Side-chain substitutions in a minibinder against an EscE/YscE/SsaE family co-chaperone

A helical valine stood out on the target surface, offering a nonpolar resting place to both the first and third helices of a 64-residue minibinder. The target was an EscE/YscE/SsaE family type III secretion system needle protein co-chaperone from Oceanospirillales.

Target sequence: MADNDFVSLSVTEDRLSTDKDGKHKQQLLAQLNQDLDTVRKKRNSGLAPDEFACADALIDAIDDAIKVVELTWHKHHDNKKTH

Starting binder: MSEEERERIARNLERAMRIVERVAREGPASGRFSEEFVSLVEAFGAERFLETLRDTLILVRRRR

Predicted complex (target, then binder):
């Protein structure tokens, strides 16, 4: 039976904070970079104006999510709590 | 990261989540989005992508 000792509002932060090897970080970043590549390829193939605007907004958000993931992982691991 | 940058990121994440929901809701019948584009958005507009964006938004907001 799963033990839910602590309810977090952000599952992503909990996983990143315990991710000593950076494996979960890399997995999440790989998924986000794949999403980014998919949208960029579609945008480059030619889109209607409304579609182009949507693709741009998605790209901006994915870029920002990547930054937040990296910053969050480093916040929890740069103070040398783990080696 | 500055408070201004945090707010910009939050706006971008919220906008993207609304776009995914709108494209899925309107679909190709609206005439604004091709069937191919709607399929692309639905492919990662399911629970995984929206959950990732939502979790990221929580992180940005909780920091300040």

All structures and binding effects described here were computed, not measured. That valine, target Val68, belonged to a largely nonpolar face bordered by charged side chains and by the segment from target Ser10 to Glu13. Below, residues belong to the binder unless marked as the target's. Each candidate was made from, and compared with, the best design up to that point, called the template.

1. In terms of predicted binding, Val20Leu was neither a gain nor a loss relative to the starting template. Val20, in helix 1, only grazed target Leu58, whereas the longer leucine packed against it. The salt bridge from Arg48 to target Asp35 disappeared, however, and Glu47 came near that same negative charge, possibly cancelling the benefit. The template was kept.

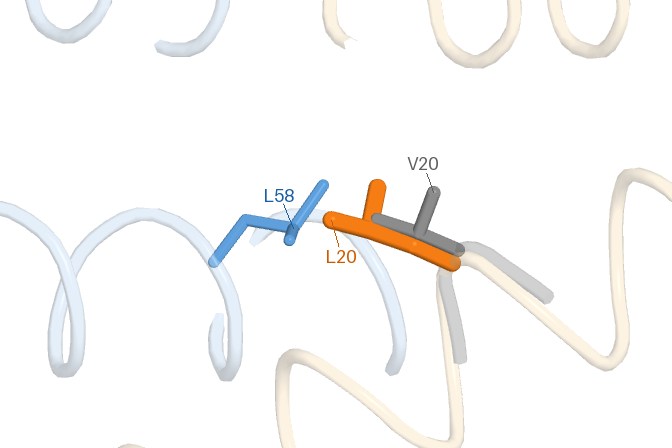
Val20Leu beside target Leu58, with the old side chain in gray, the new one in orange and the target residue in blue. Here and below, any dashes link polar atoms that lie close in one sampled model; a bond that most other predictions lack is treated as absent in the text.

2. Ile9Arg appeared inconsequential for modelled binding. In helix 1, Ile9 lay against target Asp64 and Val68. Arginine formed a salt bridge with the aspartate, but left the valine and brought its positive charge close to target Lys67. These effects may have balanced out, and isoleucine stayed.

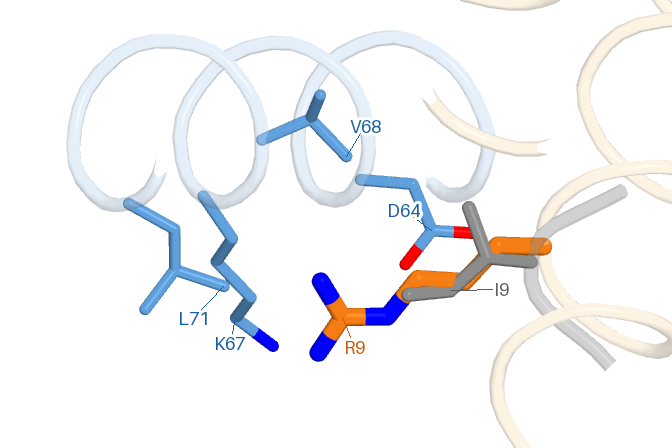
Ile9Arg with target Asp64, Lys67, Val68 and Leu71.

3. As far as binding the target went, Ile9Tyr/Leu13Tyr was predicted to be detrimental. Tyr9 preserved the packing against target Asp64 and Val68, but Tyr13 lost the leucine's contact with target Ala61, and Arg8 lost its salt bridge to target Asp64. The rings may have been too bulky for this face of helix 1, though neither could be blamed individually. Both were dropped.

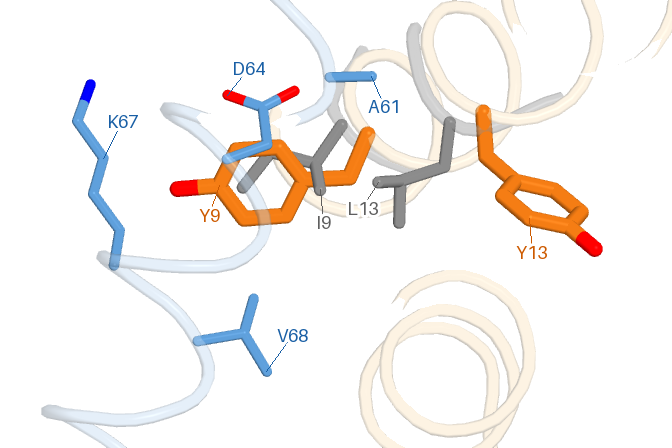
Ile9Tyr/Leu13Tyr with target Ala61, Asp64, Lys67 and Val68.

4. In our computational screen, Glu36Asp/Arg62Leu was predicted to leave binding about the same. The shorter acid in helix 2 still paired with target Lys42, although it no longer packed against it. In helix 3, leucine gave up the arginine's salt bridge to target Glu13 and found no stable partner, suggesting that this bridge was dispensable. The template did not change.

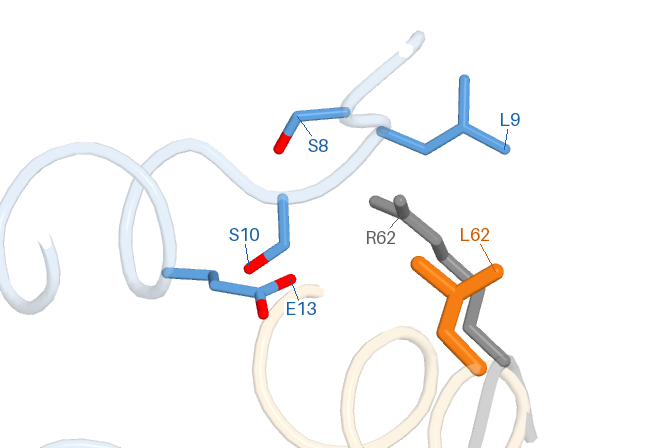
Arg62Leu with target Ser8, Leu9, Ser10 and Glu13.

5. Following Asp55Glu, the complex showed improved predicted binding. Asp55, in helix 3, had rested against target Ser10 and Thr12 and hydrogen-bonded to the latter. Glutamate instead packed against target Val11 and hydrogen-bonded to its backbone. Leu59 also moved from target Ser10 onto target Val11 and Thr12, and Ala16 met target Leu58, while Phe33 loosened its contacts. The extra methylene probably let helix 3 sit better against this segment. This candidate became the template.

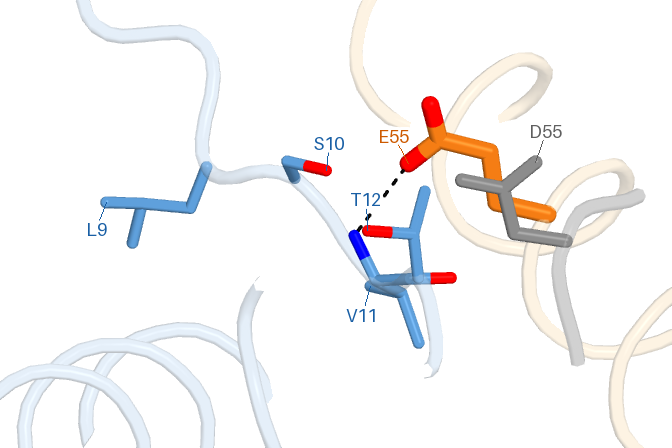
Asp55Glu with target Leu9, Ser10, Val11 and Thr12.

6. Arg64Pro appeared to make no difference to computed binding. The C-terminal arginine had formed a salt bridge with target Glu13, and proline made no lasting contact. An ion pair at an exposed, mobile chain end often contributes little, which may have been the case here. Arg64 was retained.

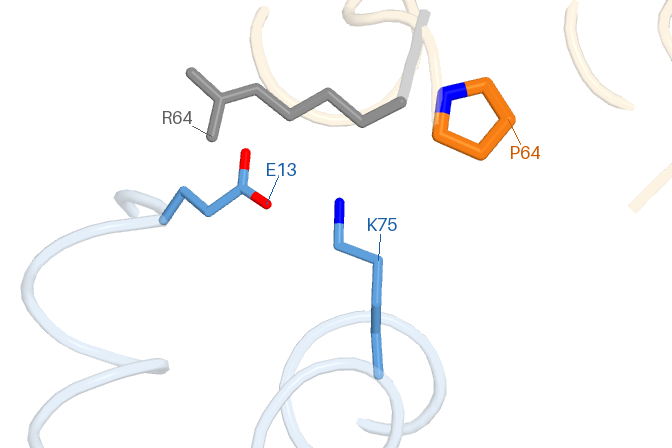
Arg64Pro with target Glu13 and Lys75.

7. For binding to the target, Ala16Met/Phe33Asn was predicted to be harmful. Ala16, in helix 1, touched target Leu58, and methionine extended that packing to target Ala57 and Ala61. In the following loop, Phe33 had only brushed target Glu51 and Cys54, and asparagine brushed just the glutamate. Phe37 lost target Leu47, but Phe44 and Phe49 gained target Leu58. The contacts did not readily explain the decline, and neither substitution was carried forward.

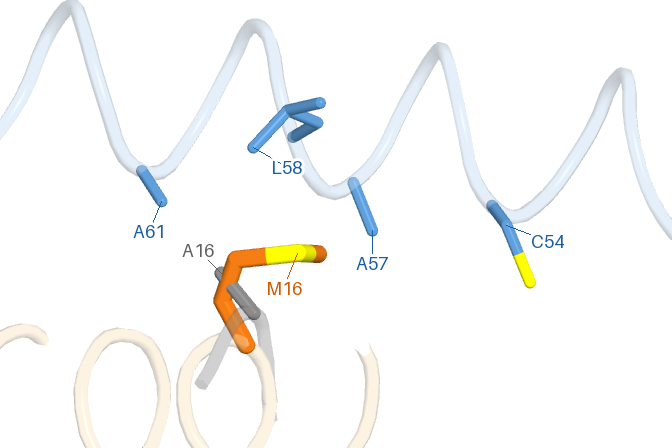
Ala16Met with target Cys54, Ala57, Leu58 and Ala61.

8. In the screen, Arg62Lys was predicted to leave binding essentially unchanged. Lysine kept the salt bridge from helix 3 to target Glu13 and also packed against that residue. Together with the tolerated leucine in candidate 4, this suggested a permissive position. The template stood.

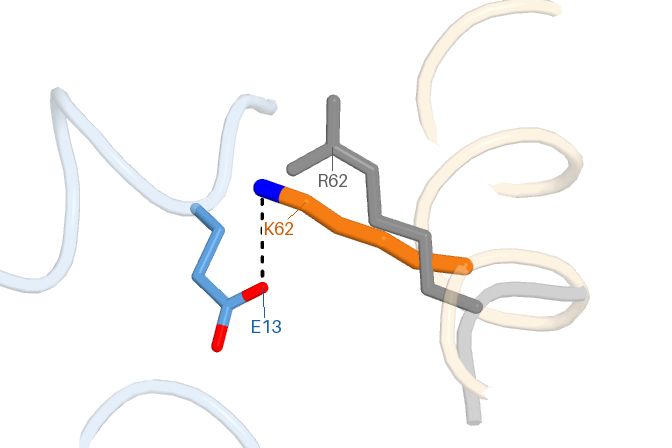
Arg62Lys beside target Glu13.

9. Following Ala16Arg, predicted binding was severely impaired. Alanine had sat against target Leu58, but with arginine the binder could not be placed reliably on the target, so no new contacts could be assigned. A long, charged side chain probably could not be accommodated where helix 1 closely approached a nonpolar surface. Ala16 remained.

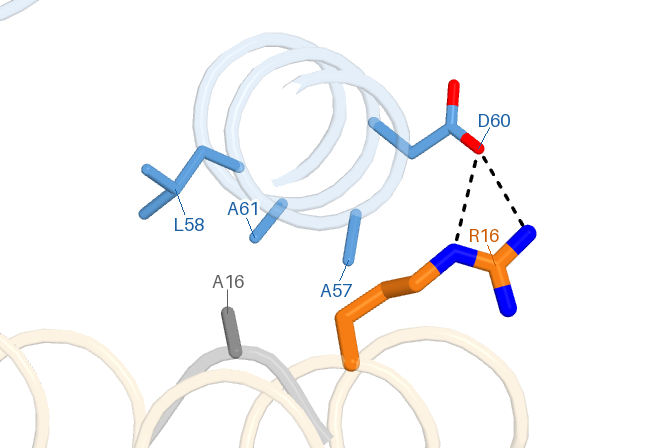
Ala16Arg with target Ala57, Leu58, Asp60 and Ala61.

10. In terms of computed binding, Leu59Ala was a step backward from the template. From helix 3, Leu59 spanned two parts of the site, touching target Val11, Thr12 and Glu13 on one side and target Val68 and Thr72 on the other. Alanine made only glancing contacts and probably left the space between them underfilled. The substitution was discarded.

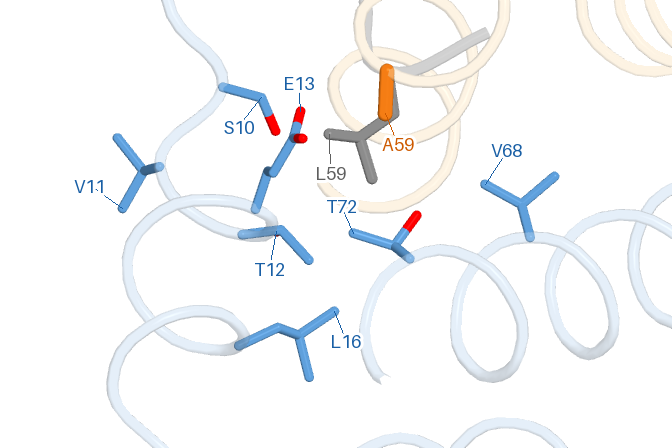
Leu59Ala with target Val11, Thr12, Glu13, Val68 and Thr72.

11. Glu36Pro/Val60Lys appeared highly detrimental to modelled binding. Proline removed the salt bridge to target Lys42 and only skimmed target Ser45 and Leu47. In helix 3, lysine lost the valine's packing against target Val68. The binder shifted, with Leu40 and Phe44 both leaving target Thr38. Proline may have disturbed helix 2, or lysine may have been unsuited to the nonpolar patch, but this candidate could not separate the two. It was set aside.

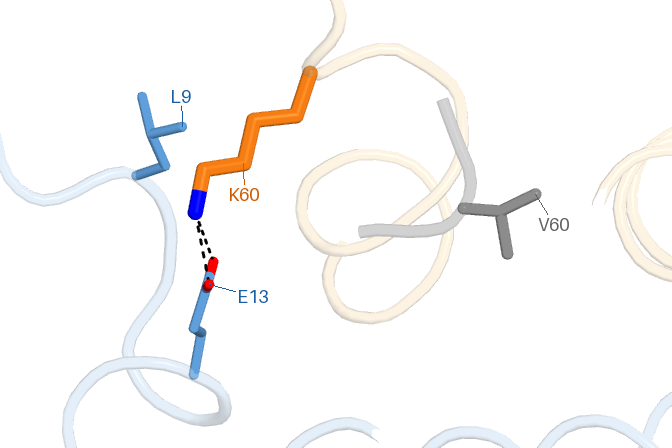
Val60Lys with target Leu9 and Glu13, the old binder superimposed on the new pose.

12. As far as binding the target went, Phe44Leu was predicted to be beneficial. At this helix 2 position, both side chains packed against target Asp35, Thr38 and Val39, so a change of partners did not account for the gain. The smaller, branched leucine may simply have fitted the helical surface better than a flat ring. This candidate became the template.

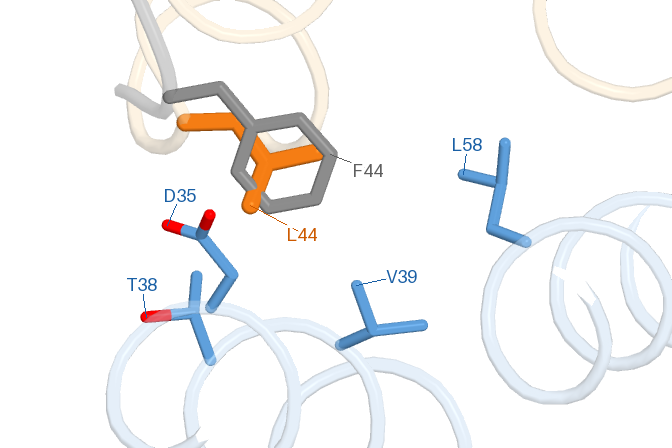
Phe44Leu with target Asp35, Thr38, Val39 and Leu58.

13. In our screen, Ser39Met was predicted to have little effect on binding. Ser39, in helix 2, made only marginal contact with target Lys42, and methionine found no consistent partner. The added nonpolar surface apparently had nothing to bury itself against, and serine was kept.

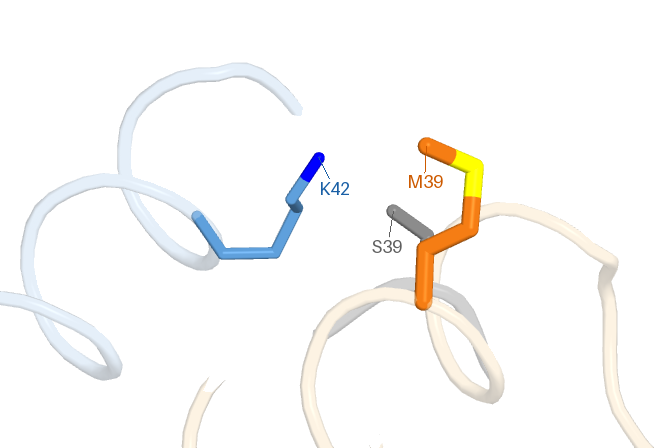
Ser39Met beside target Lys42.

14. Following Arg64Tyr, the complex showed about the same predicted binding. In this template, the backbone of Arg64 hydrogen-bonded to target Lys75, whereas tyrosine made no persistent contact. As with proline, the chain end seemed to matter little. The template was unchanged.

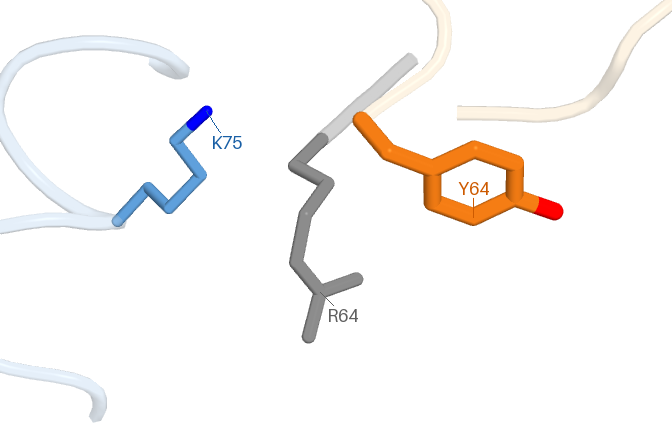
Arg64Tyr beside target Lys75.

15. In terms of expected binding, Glu36Val was level with the template. Here Glu36 lay only loosely against target Lys42 and Leu47, and valine settled onto the leucine, a suitable nonpolar partner. Along helix 2, Phe37 gained target Ala55 and Ser39 hydrogen-bonded to target Lys42, while Leu40 lost target Thr38. The added contacts brought no clear advantage, and Glu36 stayed.

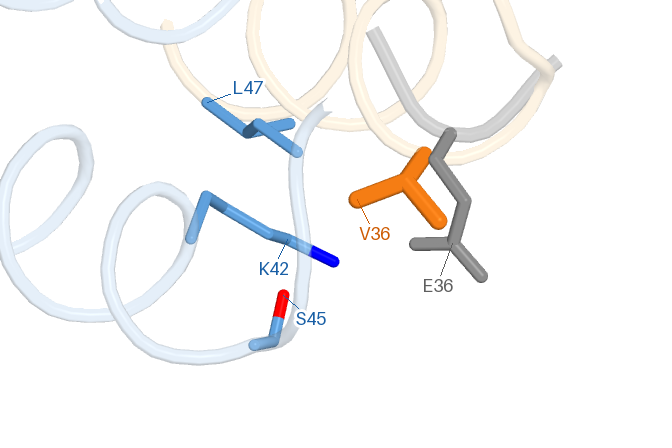
Glu36Val with target Lys42, Ser45 and Leu47.

16. Ser34Ala/Thr56Val appeared inconsequential for predicted binding. In the loop before helix 2, alanine lost the serine's side-chain hydrogen bond to target Glu51 but kept the backbone one. In helix 3, valine, similar in shape to threonine, preserved the packing against target Ala65 and Val68 and added target Val11. Neither hydroxyl seemed essential, although opposing effects could have cancelled. The pair was not adopted.

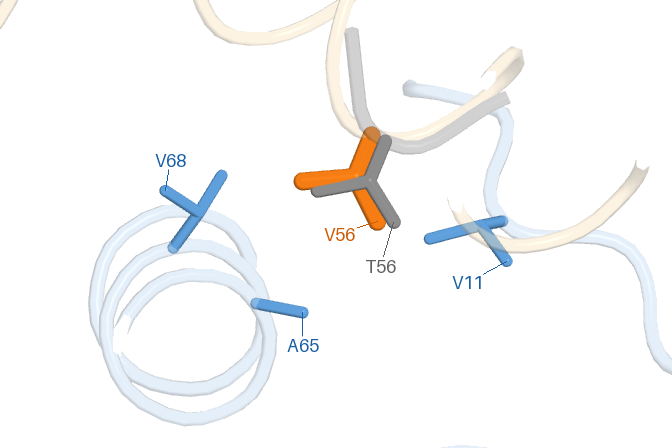
Thr56Val with target Val11, Ala65 and Val68.

17. For binding to the target, Leu59Met/Arg63Leu was computed to be beneficial. Methionine kept the leucine's contacts with target Thr12, Glu13 and Val68, and exchanged target Val11 for target Thr72. Just beyond helix 3, Arg63 had lacked a stable partner, whereas leucine packed against target Leu71. Glu55 also gained a hydrogen bond to target Ser10. Nonpolar packing further along the target helix plausibly helped, but neither substitution was tested alone. Both entered the template.

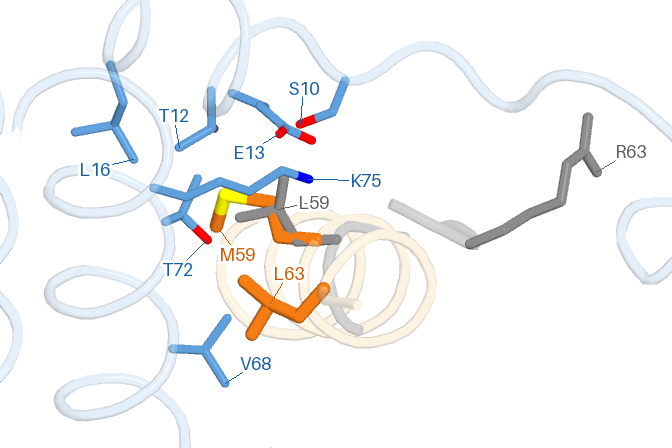
Leu59Met/Arg63Leu with target Ser10, Thr12, Glu13, Val68 and Thr72, the old binder superimposed on the new pose.

18. In our computational screen, Leu44Lys was predicted to weaken binding greatly. Lysine formed a salt bridge with target Asp35 but gave up the leucine's packing against target Asp35, Thr38 and Val39. Arg48 and Phe49 also lost their packing against target Gln31 and Asp35, respectively. The ion pair apparently could not replace nonpolar contact at this helix 2 position, and Leu44 was retained.

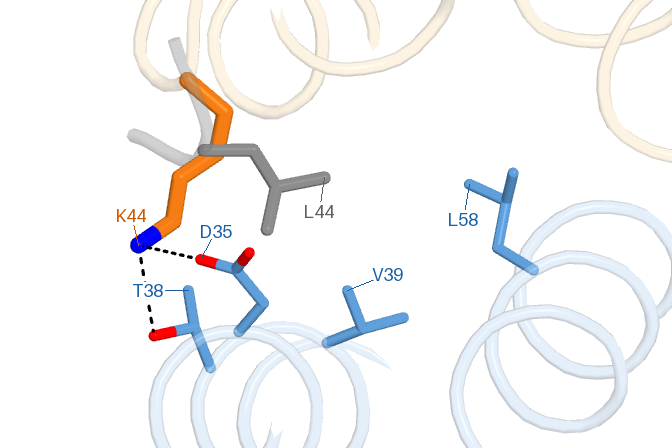
Leu44Lys with target Asp35, Thr38, Val39 and Leu58.

The best design overall was candidate 17, which carried Phe44Leu/Asp55Glu/Leu59Met/Arg63Leu. It was predicted to bind far better than the starting binder, and its interface was modelled with confidence.

Final binder: MSEEERERIARNLERAMRIVERVAREGPASGRFSEEFVSLVEALGAERFLETLRETLIMVRRLR

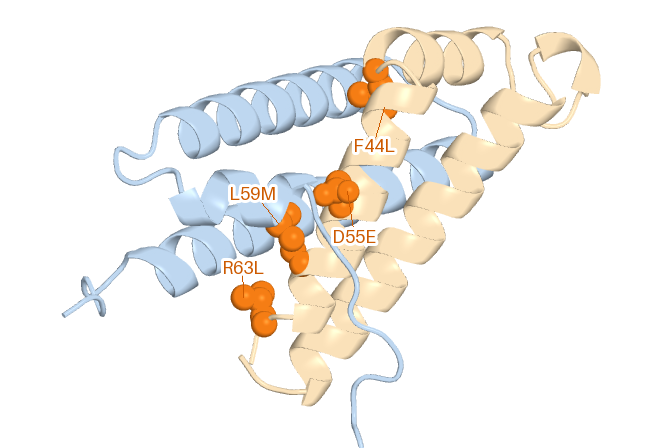
The whole final complex, with the target in pale blue, the binder in pale orange and the side chains that differ from the start as orange spheres.

Against this target, the predictions favored well-fitted nonpolar side chains along the helical face, together with a polar anchor beside it. That anchor was glutamate, in preference to aspartate, at position 55, which in the final design hydrogen-bonded to target Ser10 and Thr12 and to the backbone of target Val11 and Thr12. Position 44 did best with leucine against target Thr38 and Val39. Position 59 called for a sizeable nonpolar side chain between target Thr12 and Val68, and did best as methionine in combination with Leu63 against target Leu71. The best design also kept a small Ala16 against target Leu58, Leu13 against target Ala61 and Val60 against target Val68.

The predictions argued against long, positively charged side chains at positions 16 and 44, even where a salt bridge formed, and against trimming position 59 to alanine. They also disfavored Ile9Tyr/Leu13Tyr, Ala16Met/Phe33Asn and especially Glu36Pro/Val60Lys, each judged only as a pair. Positions 20, 39, 62 and 64 tolerated the substitutions tried, with no clear predicted gain or loss.